The target is a carrier domain-containing protein from Flavobacteriaceae.

Target sequence: MQTETDTKTKVKNYIIESTFDDVEKIKDDTLIFEEGILDSMGLLFLIEFLQEEFNLTTSDEELVVENFQSINNIIAFIESKM

Starting antibody Fv, numbered sequentially along each chain: VH: QVQLQESGPGLVKPSETLSLTCTVSGFSLTGYAWHWVRQAPGKGLEWLGVISYSGITVYNTPFTSRLTISVDTSKNQFSLKLSSVTAADTAVYYCARLLNSALGHWGQGTLVTVSS VL: EIVLTQSPDFQSVTPKEKVTITCRASQSVKMFLHWYQQKPDQSPKLLIKHRSKLISGIPSRFSGSGSGTDFTLTINSLEAEDAATYYCQQTFSFPLTFGQGTKLEIK

In silico complex, binder last:
Amino acid sequence: MQTETDTKTKVKNYIIESTFDDVEKIKDDTLIFEEGILDSMGLLFLIEFLQEEFNLTTSDEELVVENFQSINNIIAFIESKM
Amino acid sequence: QVQLQESGPGLVKPSETLSLTCTVSGFSLTGYAWHWVRQAPGKGLEWLGVISYSGITVYNTPFTSRLTISVDTSKNQFSLKLSSVTAADTAVYYCARLLNSALGHWGQGTLVTVSS
Amino acid sequence: EIVLTQSPDFQSVTPKEKVTITCRASQSVKMFLHWYQQKPDQSPKLLIKHRSKLISGIPSRFSGSGSGTDFTLTINSLEAEDAATYYCQQTFSFPLTFGQGTKLEIK
């Protein structure tokens, strides 16, 4: 099992590597999709990353931007699957 | 260079299942998302759905009950099955690959006619 | 679902004229708006991604602009080979959607 700090670090690094945007603007509560940092294809690849990195599965109902809108939301989603 | 080729029957009977395969050459499926788009004669483009290299799918709303997109990485192929077809499903079917959020690589398309 | 509405549906144009095609989104798609060209009996071809980024190999007479909900494809000095149907597409949110298309014909 991973610690919360390790989980946040992996998620934050993935988001930073997935965008060409200013990394200083990406905070834990930044609205990643609403602010145009990622699009729907970015969401799809984010979910791929989460499934592989954290060994979890995602249902069709869970494939909504609201579950992944910020680093905080993503961490809460990961924790809900553990 | 990435090349995509659609294949499958050009004629399908009403109520049966339309089945198409897209063969990808020049690149592995890994790391990419793969789309199906169709175009009824004289009409515009209609997005059907997408599959990721690991098998995550998203379908356009009207097709959620009839459409299955699948991937076979050992054959470097992905496929489409559309069940319970009617004449309204007559269209040219395209497979396509994502290029930085947009569909940059398209197959040549294959016409599927739904008729008795 | 984000609806993309193109204008005009059809335009008959003279070579060397400037042509403007618009795409209006029902809600903001940020810069995730793309343009495709489709000639008769051919696959669509990506022209412009992310609002304004011209794809390699596409003539510089094509350009894109706009943001949020209102986007424009411009063909500066139309060539006869540009007779085609043009589609906008958004990838901001699922389901991915296309505009209804704008057909350009040569007078």
């Amino acid at each position: 099992m991973q610690t919360e700090t390790d989980t946040k670090t992996k998620v934050k690094n993935y988001i930073i590597e997935s965008t060409f945007d200013d990394v200083e603007k990406i905070k834990d509560d930044t609205l990643i999709f609403e602010e145009g940092i990622l699009d729907s294809m970015g969401l799809l690849f984010l979910i791929e990353f989460l499934q592989e990195e954290f060994n979890l599965t995602t249902s069709d109902e869970e494939l909504v931007v609201e579950n992944f809108q910020s680093i905080n939301n993503i961490i809460a989603f990961i924790e809900s699957k553990m | 260079q990435v090349q995509l080729q659609e294949s499958g029957p050009g004629l399908v009977k009403p109520s049966e299942t339309l089945s198409l395969t897209c063969t990808v050459s020049g690149f592995s499926l890994t790391g990419y998302a793969w789309h199906w788009v169709r175009q009824a004669p004289g009409k515009g483009l209609e997005w059907l759905g997408v599959i990721s290299y690991s098998g995550i799918t998203v379908y356009n709303t009207p097709f959620t009950s009839r459409l299955t997109i699948s991937v076979d990485t050992s054959k470097n192929q992905f496929s489409l099955k559309l069940s319970s077809v009617t004449a309204a499903d007559t269209a040219v079917y395209y497979c396509a690959r994502l290029l930085n959020s947009a569909l940059g690589h398209w197959g040549q398309g294959t016409l599927v006619t739904v008729s008795s | 679902e984000i609806v993309l509405t193109q204008s005009p549906d059809f335009q008959s144009v003279t070579p060397k004229e400037k042509v403007t095609i618009t795409c209006r989104a029902s809600q903001s798609v940020k810069m995730f708006l793309h343009w495709y060209q489709q000639k008769p009996d051919q696959s669509p071809k990506l022209l412009i991604k992310h609002r304004s980024k011209l794809i390699s190999g596409i003539p510089s007479r094509f350009s894109g602009s706009g943001s949020g909900t209102d986007f424009t494809l411009t063909i500066n000095s139309l060539e006869a080979e540009d007779a085609a149907t043009y589609y906008c597409q958004q990838t901001f949110s699922f389901p991915l959607t296309f505009g209804q298309g704008t057909k350009l014909e040569i007078k």

All structures and changes in binding described here are computed predictions, and none has been confirmed by measurement.

## Light-chain K30 and L96

Pairing light-chain K to L at position 30 with L to Y at position 96 is worth a look, because it is predicted to impair binding. Neither this mutant nor the starting design can be placed reliably on the target, so contacts cannot explain the loss. The starting design remains the template, the best design so far and the one on which the next mutant is built.

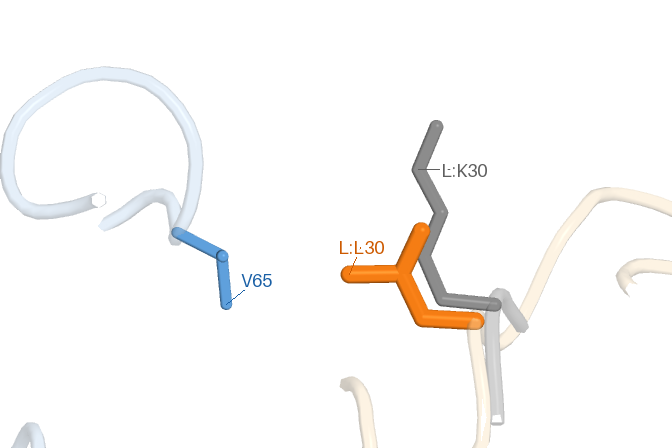
Light-chain K to L at position 30 near target V65, with the old binder laid onto the new pose, the old side chain gray, the new one orange and the target residue blue. Each close-up shows one of several predicted models, with close polar atoms joined by dashes; the description keeps to bonds found in a majority of the models.

## Heavy-chain W34

The mutant with heavy-chain W to Y at position 34 is predicted to be a far better binder than the template. The complex now has a credible pose, yet Y34, in CDR-H1, makes no stable contact with the target. This position usually faces into the antibody domain, so the smaller ring may help by settling the loop. The mutation is carried forward.

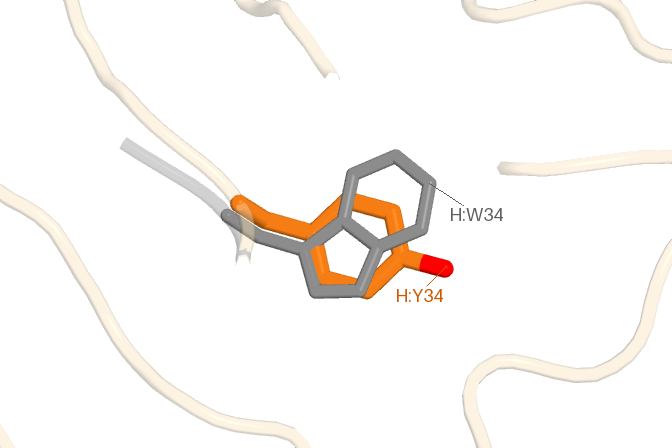
Heavy-chain W to Y at position 34, with no target residue close enough to draw.

## Heavy-chain G31

One would expect the mutant with heavy-chain G to F at position 31 to bind far more weakly than the template. G31, in CDR-H1, just grazes target F45, and with phenylalanine there the complex loses its reliable pose. The ring may not fit, or the loop may need the backbone freedom of glycine. G31 stays.

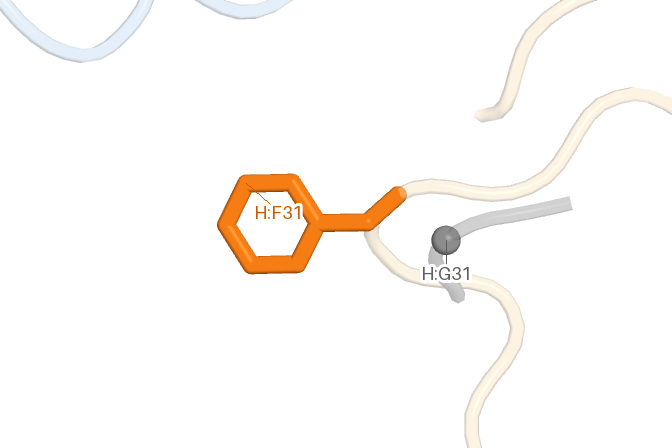
Heavy-chain G to F at position 31, with no target residue within drawing range.

## Light-chain K30

Light-chain K to G at position 30 deserves a look, because it weakens predicted binding. K30, in CDR-L1, rests against target E35 and G36, whereas glycine makes no lasting contact. A long, positive side chain probably suits this acidic spot, and the template keeps it.

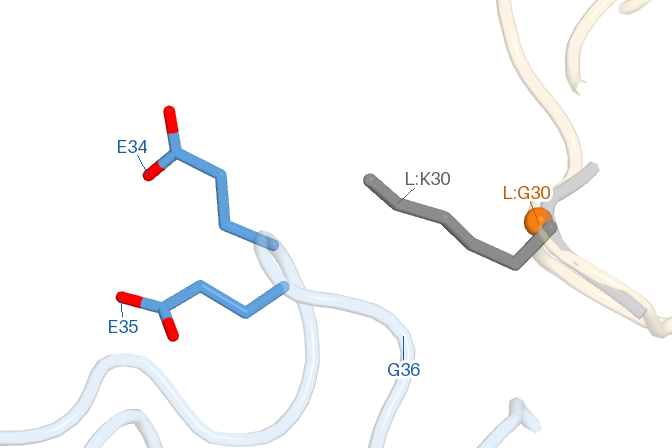
Light-chain K to G at position 30, beside target E34, E35 and G36.

## Heavy-chain L99 and light-chain F92

With heavy-chain L to Y at position 99 and light-chain F to H at position 92, the mutant is modelled as a worse binder than the template. Heavy-chain position 99, in CDR-H3, has no stable target contact in either form. Light-chain position 92, in CDR-L3, keeps its backbone hydrogen bond to the backbone of target S40. These contacts do not explain the loss, and both mutations are dropped.

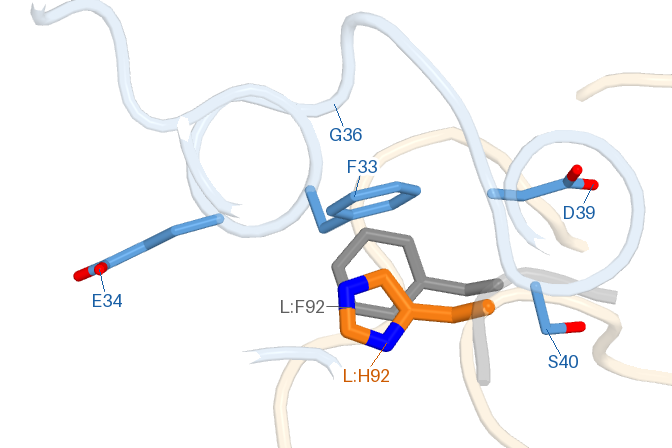
Light-chain F to H at position 92, with target F33, D39 and S40 among its neighbours.

## Heavy-chain N100 and light-chain M31

Heavy-chain N to D at position 100, together with light-chain M to K at position 31, is expected to give tighter binding than the template. In CDR-L1, M31 lies against target F20, while K31 forms a salt bridge with target D21. Heavy-chain position 100 has no persistent contact in either model. The new charge pair is the likelier source of the gain, although neither mutation is tested alone. Both enter the template.

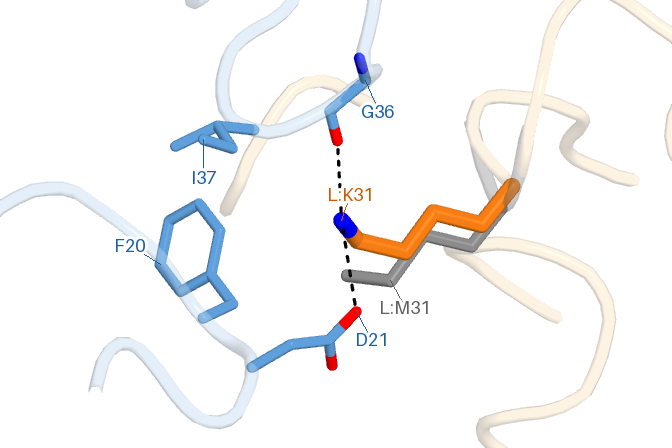
Light-chain M to K at position 31, near target F20, D21, G36 and I37.

## Heavy-chain Y53

Heavy-chain Y to R at position 53 merits attention, because it leaves predicted binding about where it is. Y53, in CDR-H2, leans on target E48 and hydrogen-bonds to target E52. Arginine replaces these contacts with a salt bridge to E52. The trade appears even, perhaps because water competes for exposed charges. Y53 stays.

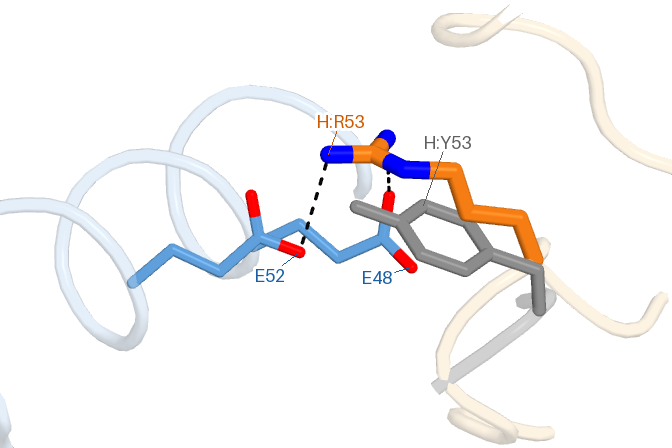
Heavy-chain Y to R at position 53, with target E48 and E52.

## Light-chain K31 and F94

The mutant combining light-chain K to G at position 31 and F to Y at position 94 is predicted to be a worse binder than the template. Glycine gives up the salt bridge to target D21. In CDR-L3, Y94 keeps the ring's contacts with target S40 and M41 and adds a hydrogen bond to the S40 backbone. The lost charge pair plausibly outweighs that bond, though the hydroxyl could carry its own cost. Neither mutation is kept.

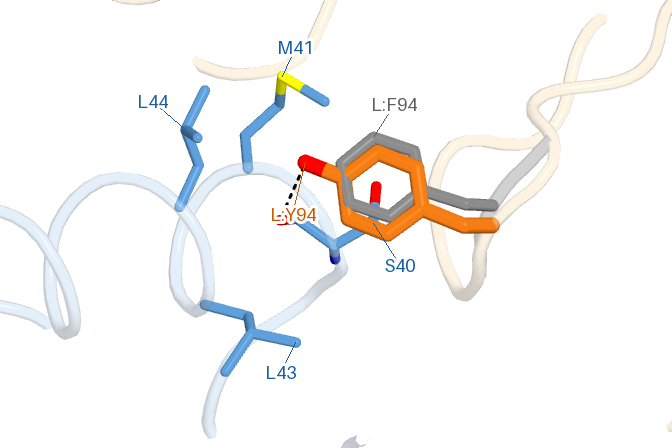
Light-chain F to Y at position 94, near target S40, M41, L43 and L44.

## Light-chain F32 and K53

One would expect light-chain F to R at position 32, with K to N at position 53, to make binding far weaker. F32, in CDR-L1, covers target G36, L38 and D39. Arginine still meets L38 and D39, hydrogen-bonds to the target backbone at G36 and I37, and forms a salt bridge with D39. In CDR-L2, N53 loses the lysine's faint contact with target F20.

The added polar bonds may not repay the cost of burying a charge in place of a ring, but the second mutation could share the blame. The template is unchanged.

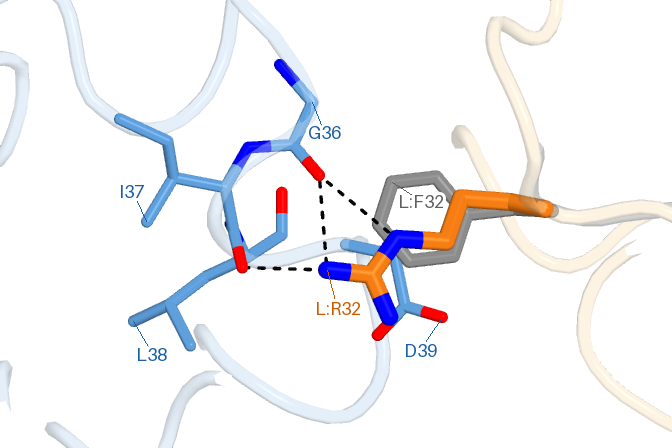
Light-chain F to R at position 32, beside target G36, I37, L38 and D39.

## Light-chain F32

Light-chain F to Y at position 32 is worth a look, because it hardly moves predicted binding. Tyrosine preserves the packing against target G36, L38 and D39 and adds hydrogen bonds to the backbone of G36 and I37. Meanwhile, light-chain K31 loses its salt bridge with target D21, so gain and loss may cancel. F32 stays.

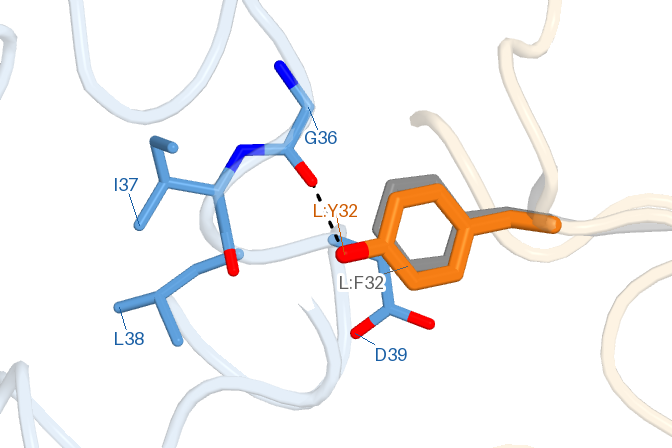
Light-chain F to Y at position 32, with target residues G36 through D39.

## Heavy-chain D100 and light-chain F32

With heavy-chain D to K at position 100 and light-chain F to V at position 32, the mutant is computed to be a far worse binder than the template. K100 brushes target F20, where the aspartate has no stable contact. V32 reaches target D39 but no longer G36 or L38. Losing the broad aromatic face is a likely cause, although the charge reversal may contribute. Both mutations are discarded.

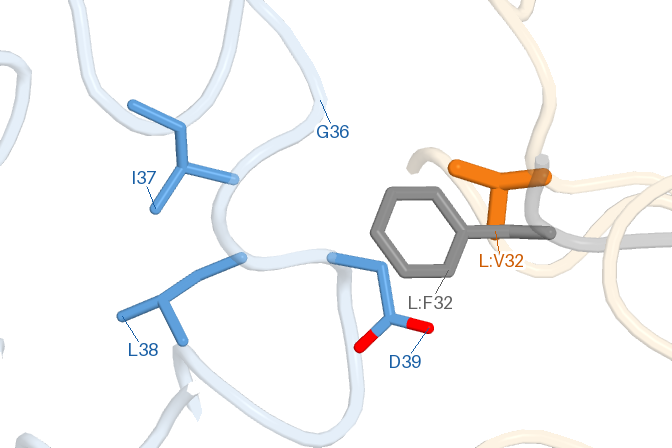
Light-chain F to V at position 32, near target G36, I37, L38 and D39.

## Light-chain H50

The mutant with light-chain H to L at position 50 is expected to bind about as tightly as the template. Leucine, in CDR-L2, settles against target F20, which histidine does not consistently touch in this template. The hydrophobic pairing is chemically sensible but apparently adds little, and H50 stays.

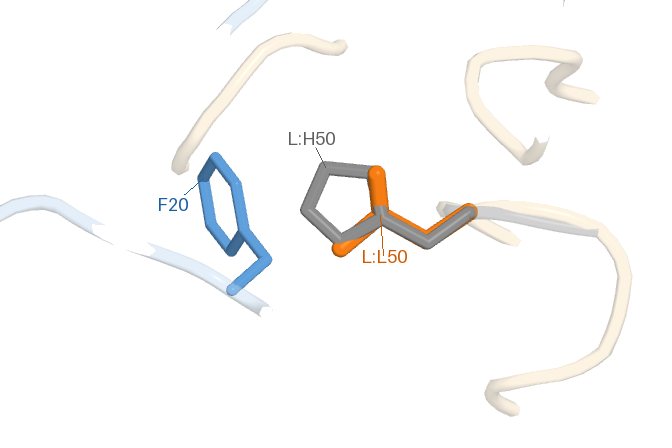
Light-chain H to L at position 50, next to target F20.

## Heavy-chain L98

Heavy-chain L to S at position 98 deserves a look, because it improves predicted binding. L98, in CDR-H3, presses against target M41 and F45, while serine only skims them. Light-chain F92 also loses its contact with target F33. Reduced contact does not itself explain a gain, but the smaller residue may relieve crowding or let the loop sit better. S98 joins the template.

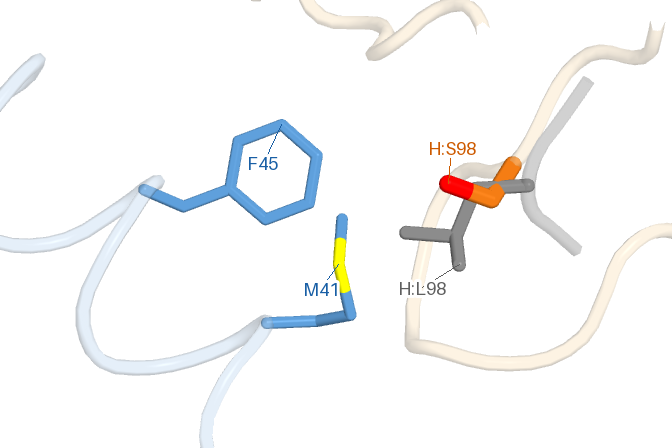
Heavy-chain L to S at position 98, with target M41 and F45.

## Heavy-chain Y53 again

The mutant with heavy-chain Y to K at position 53 is predicted to be about as good a binder as the template. Tyrosine lies against target E48 and E52 and hydrogen-bonds to E52, whereas lysine makes only a glancing contact with E48. General attraction to the acidic patch may compensate, or the tyrosine contacts may be worth little. Y53 is retained.

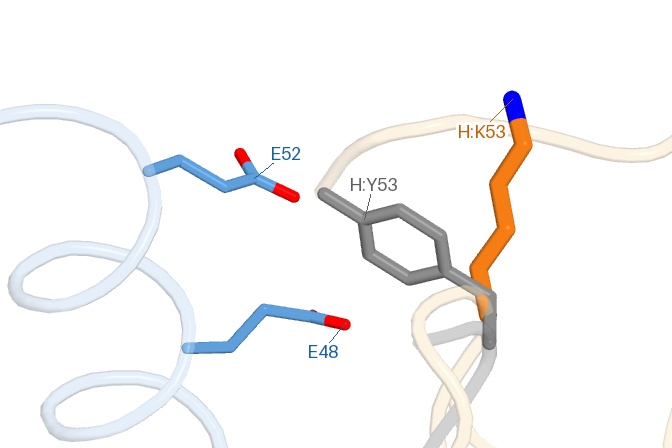
Heavy-chain Y to K at position 53, near target E48 and E52.

## Heavy-chain I56

One would expect heavy-chain I to L at position 56 to leave binding about as tight as the template's. Both side chains, in CDR-H2, touch target L44 and I47, and leucine also reaches target E48. Either isomer seems able to cover this hydrophobic stretch of helix. I56 stays.

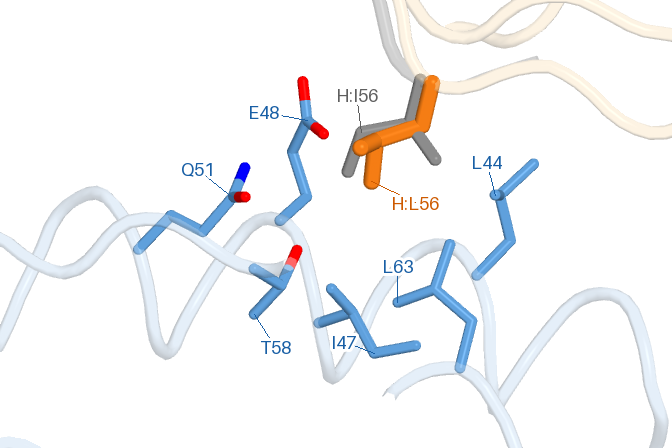
Heavy-chain I to L at position 56, with target residues including L44, I47 and E48.

## Heavy-chain S52

Heavy-chain S to R at position 52 merits attention, because predicted binding is essentially unchanged. S52, in CDR-H2, touches target L44 and hydrogen-bonds to target E48. Arginine spreads over target L44, F45 and E48 and forms a salt bridge with E48. The cost of ordering and desolvating a long side chain may offset these additions, and the template keeps serine.

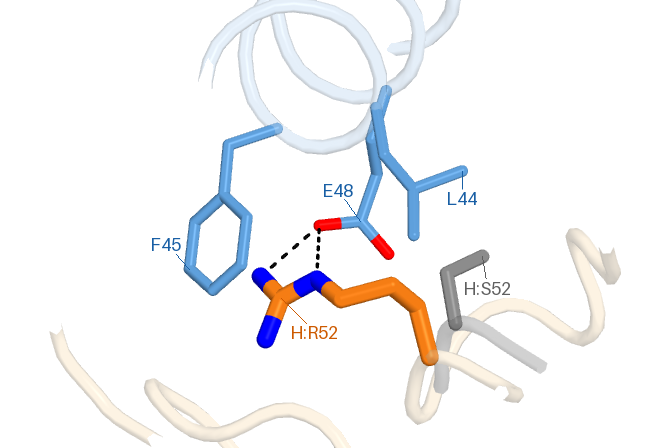
Heavy-chain S to R at position 52, beside target L44, F45 and E48.

## Heavy-chain Y53 and light-chain F32

The mutant pairing heavy-chain Y to F at position 53 with light-chain F to R at position 32 is modelled as a far worse binder than the template. It has no trustworthy pose, so its contacts are unknown. The mutations remove the hydroxyl that bonds to target E52 and the ring that covers target G36, L38 and D39. Since heavy-chain position 53 tolerates other replacements, suspicion falls mainly on light-chain R32, though it is never tested alone. Neither is kept.

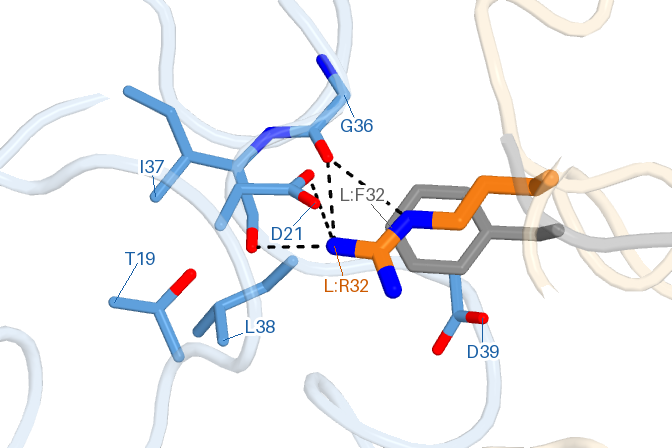
Light-chain F to R at position 32, with target T19, D21 and G36 through D39.

## Heavy-chain S101

The mutant with heavy-chain S to D at position 101 is expected to bind about as tightly as the template. S101, in CDR-H3, hydrogen-bonds to target D39. Aspartate instead puts a negative charge near D39 while packing against it and target M41, and light-chain T91 gains a contact with M41. The extra packing may balance the repulsion. S101 stays.

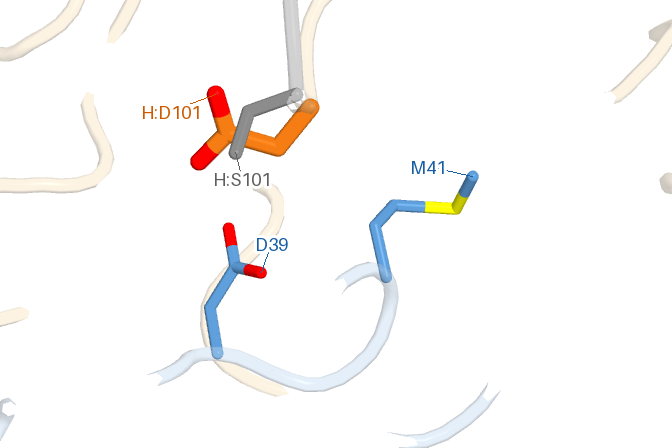
Heavy-chain S to D at position 101, near target D39 and M41.

## The best design

The best design carries heavy-chain W to Y at position 34, L to S at position 98 and N to D at position 100, plus light-chain M to K at position 31. It is predicted to bind far better than the starting design, and its interface is modelled with moderate confidence.

Final sequence: VH: QVQLQESGPGLVKPSETLSLTCTVSGFSLTGYAYHWVRQAPGKGLEWLGVISYSGITVYNTPFTSRLTISVDTSKNQFSLKLSSVTAADTAVYYCARSLDSALGHWGQGTLVTVSS VL: EIVLTQSPDFQSVTPKEKVTITCRASQSVKKFLHWYQQKPDQSPKLLIKHRSKLISGIPSRFSGSGSGTDFTLTINSLEAEDAATYYCQQTFSFPLTFGQGTKLEIK

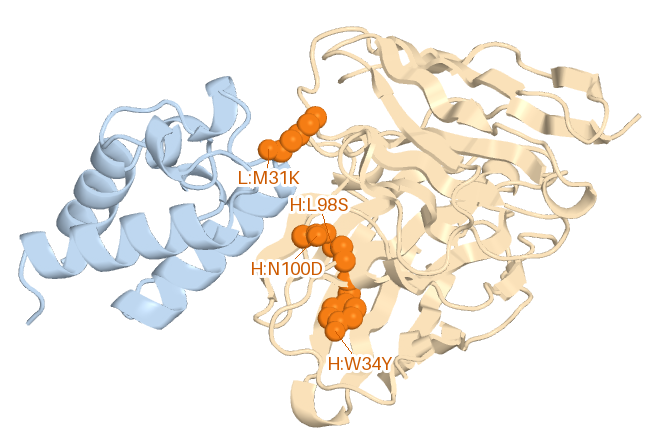
The whole final complex, with the target pale blue, the binder pale orange and the side chains that differ from the start as orange spheres.

## What this target wants

Along the target's loops, the predictions favor positive charges beside an aromatic ring. Light-chain K30 meets target G36, light-chain K31 pairs with target D21, and light-chain F32 covers target G36, L38 and D39, where tyrosine does about as well. In the final model, target F20 is contacted by light-chain K31 and H50 and heavy-chain D100.

Around target D39 and S40, the modelled interface uses small polar residues and backbone. Heavy-chain S101 and light-chain T91 hydrogen-bond to D39, and the backbones of light-chain T91 and F92 bond to S40. Light-chain F94 and heavy-chain H35 lie against target M41.

The target's helical patch of L44, F45 and I47 is met by modest hydrophobic side chains at heavy-chain A33, V50 and I56. Its acidic neighbours E48 and E52 take hydrogen bonds from heavy-chain S52, Y53 and S54, and a positive charge at position 52 or 53 brings no predicted gain.

The predictions also favor tyrosine over tryptophan at heavy-chain position 34, despite its lack of stable target contact, and small residues at heavy-chain positions 31 and 98. They argue against bulk at those two sites near target F45, against removing the lysines at light-chain positions 30 and 31, and against a nonaromatic residue at light-chain position 32, although the evidence for light-chain positions 31 and 32 comes from paired mutations.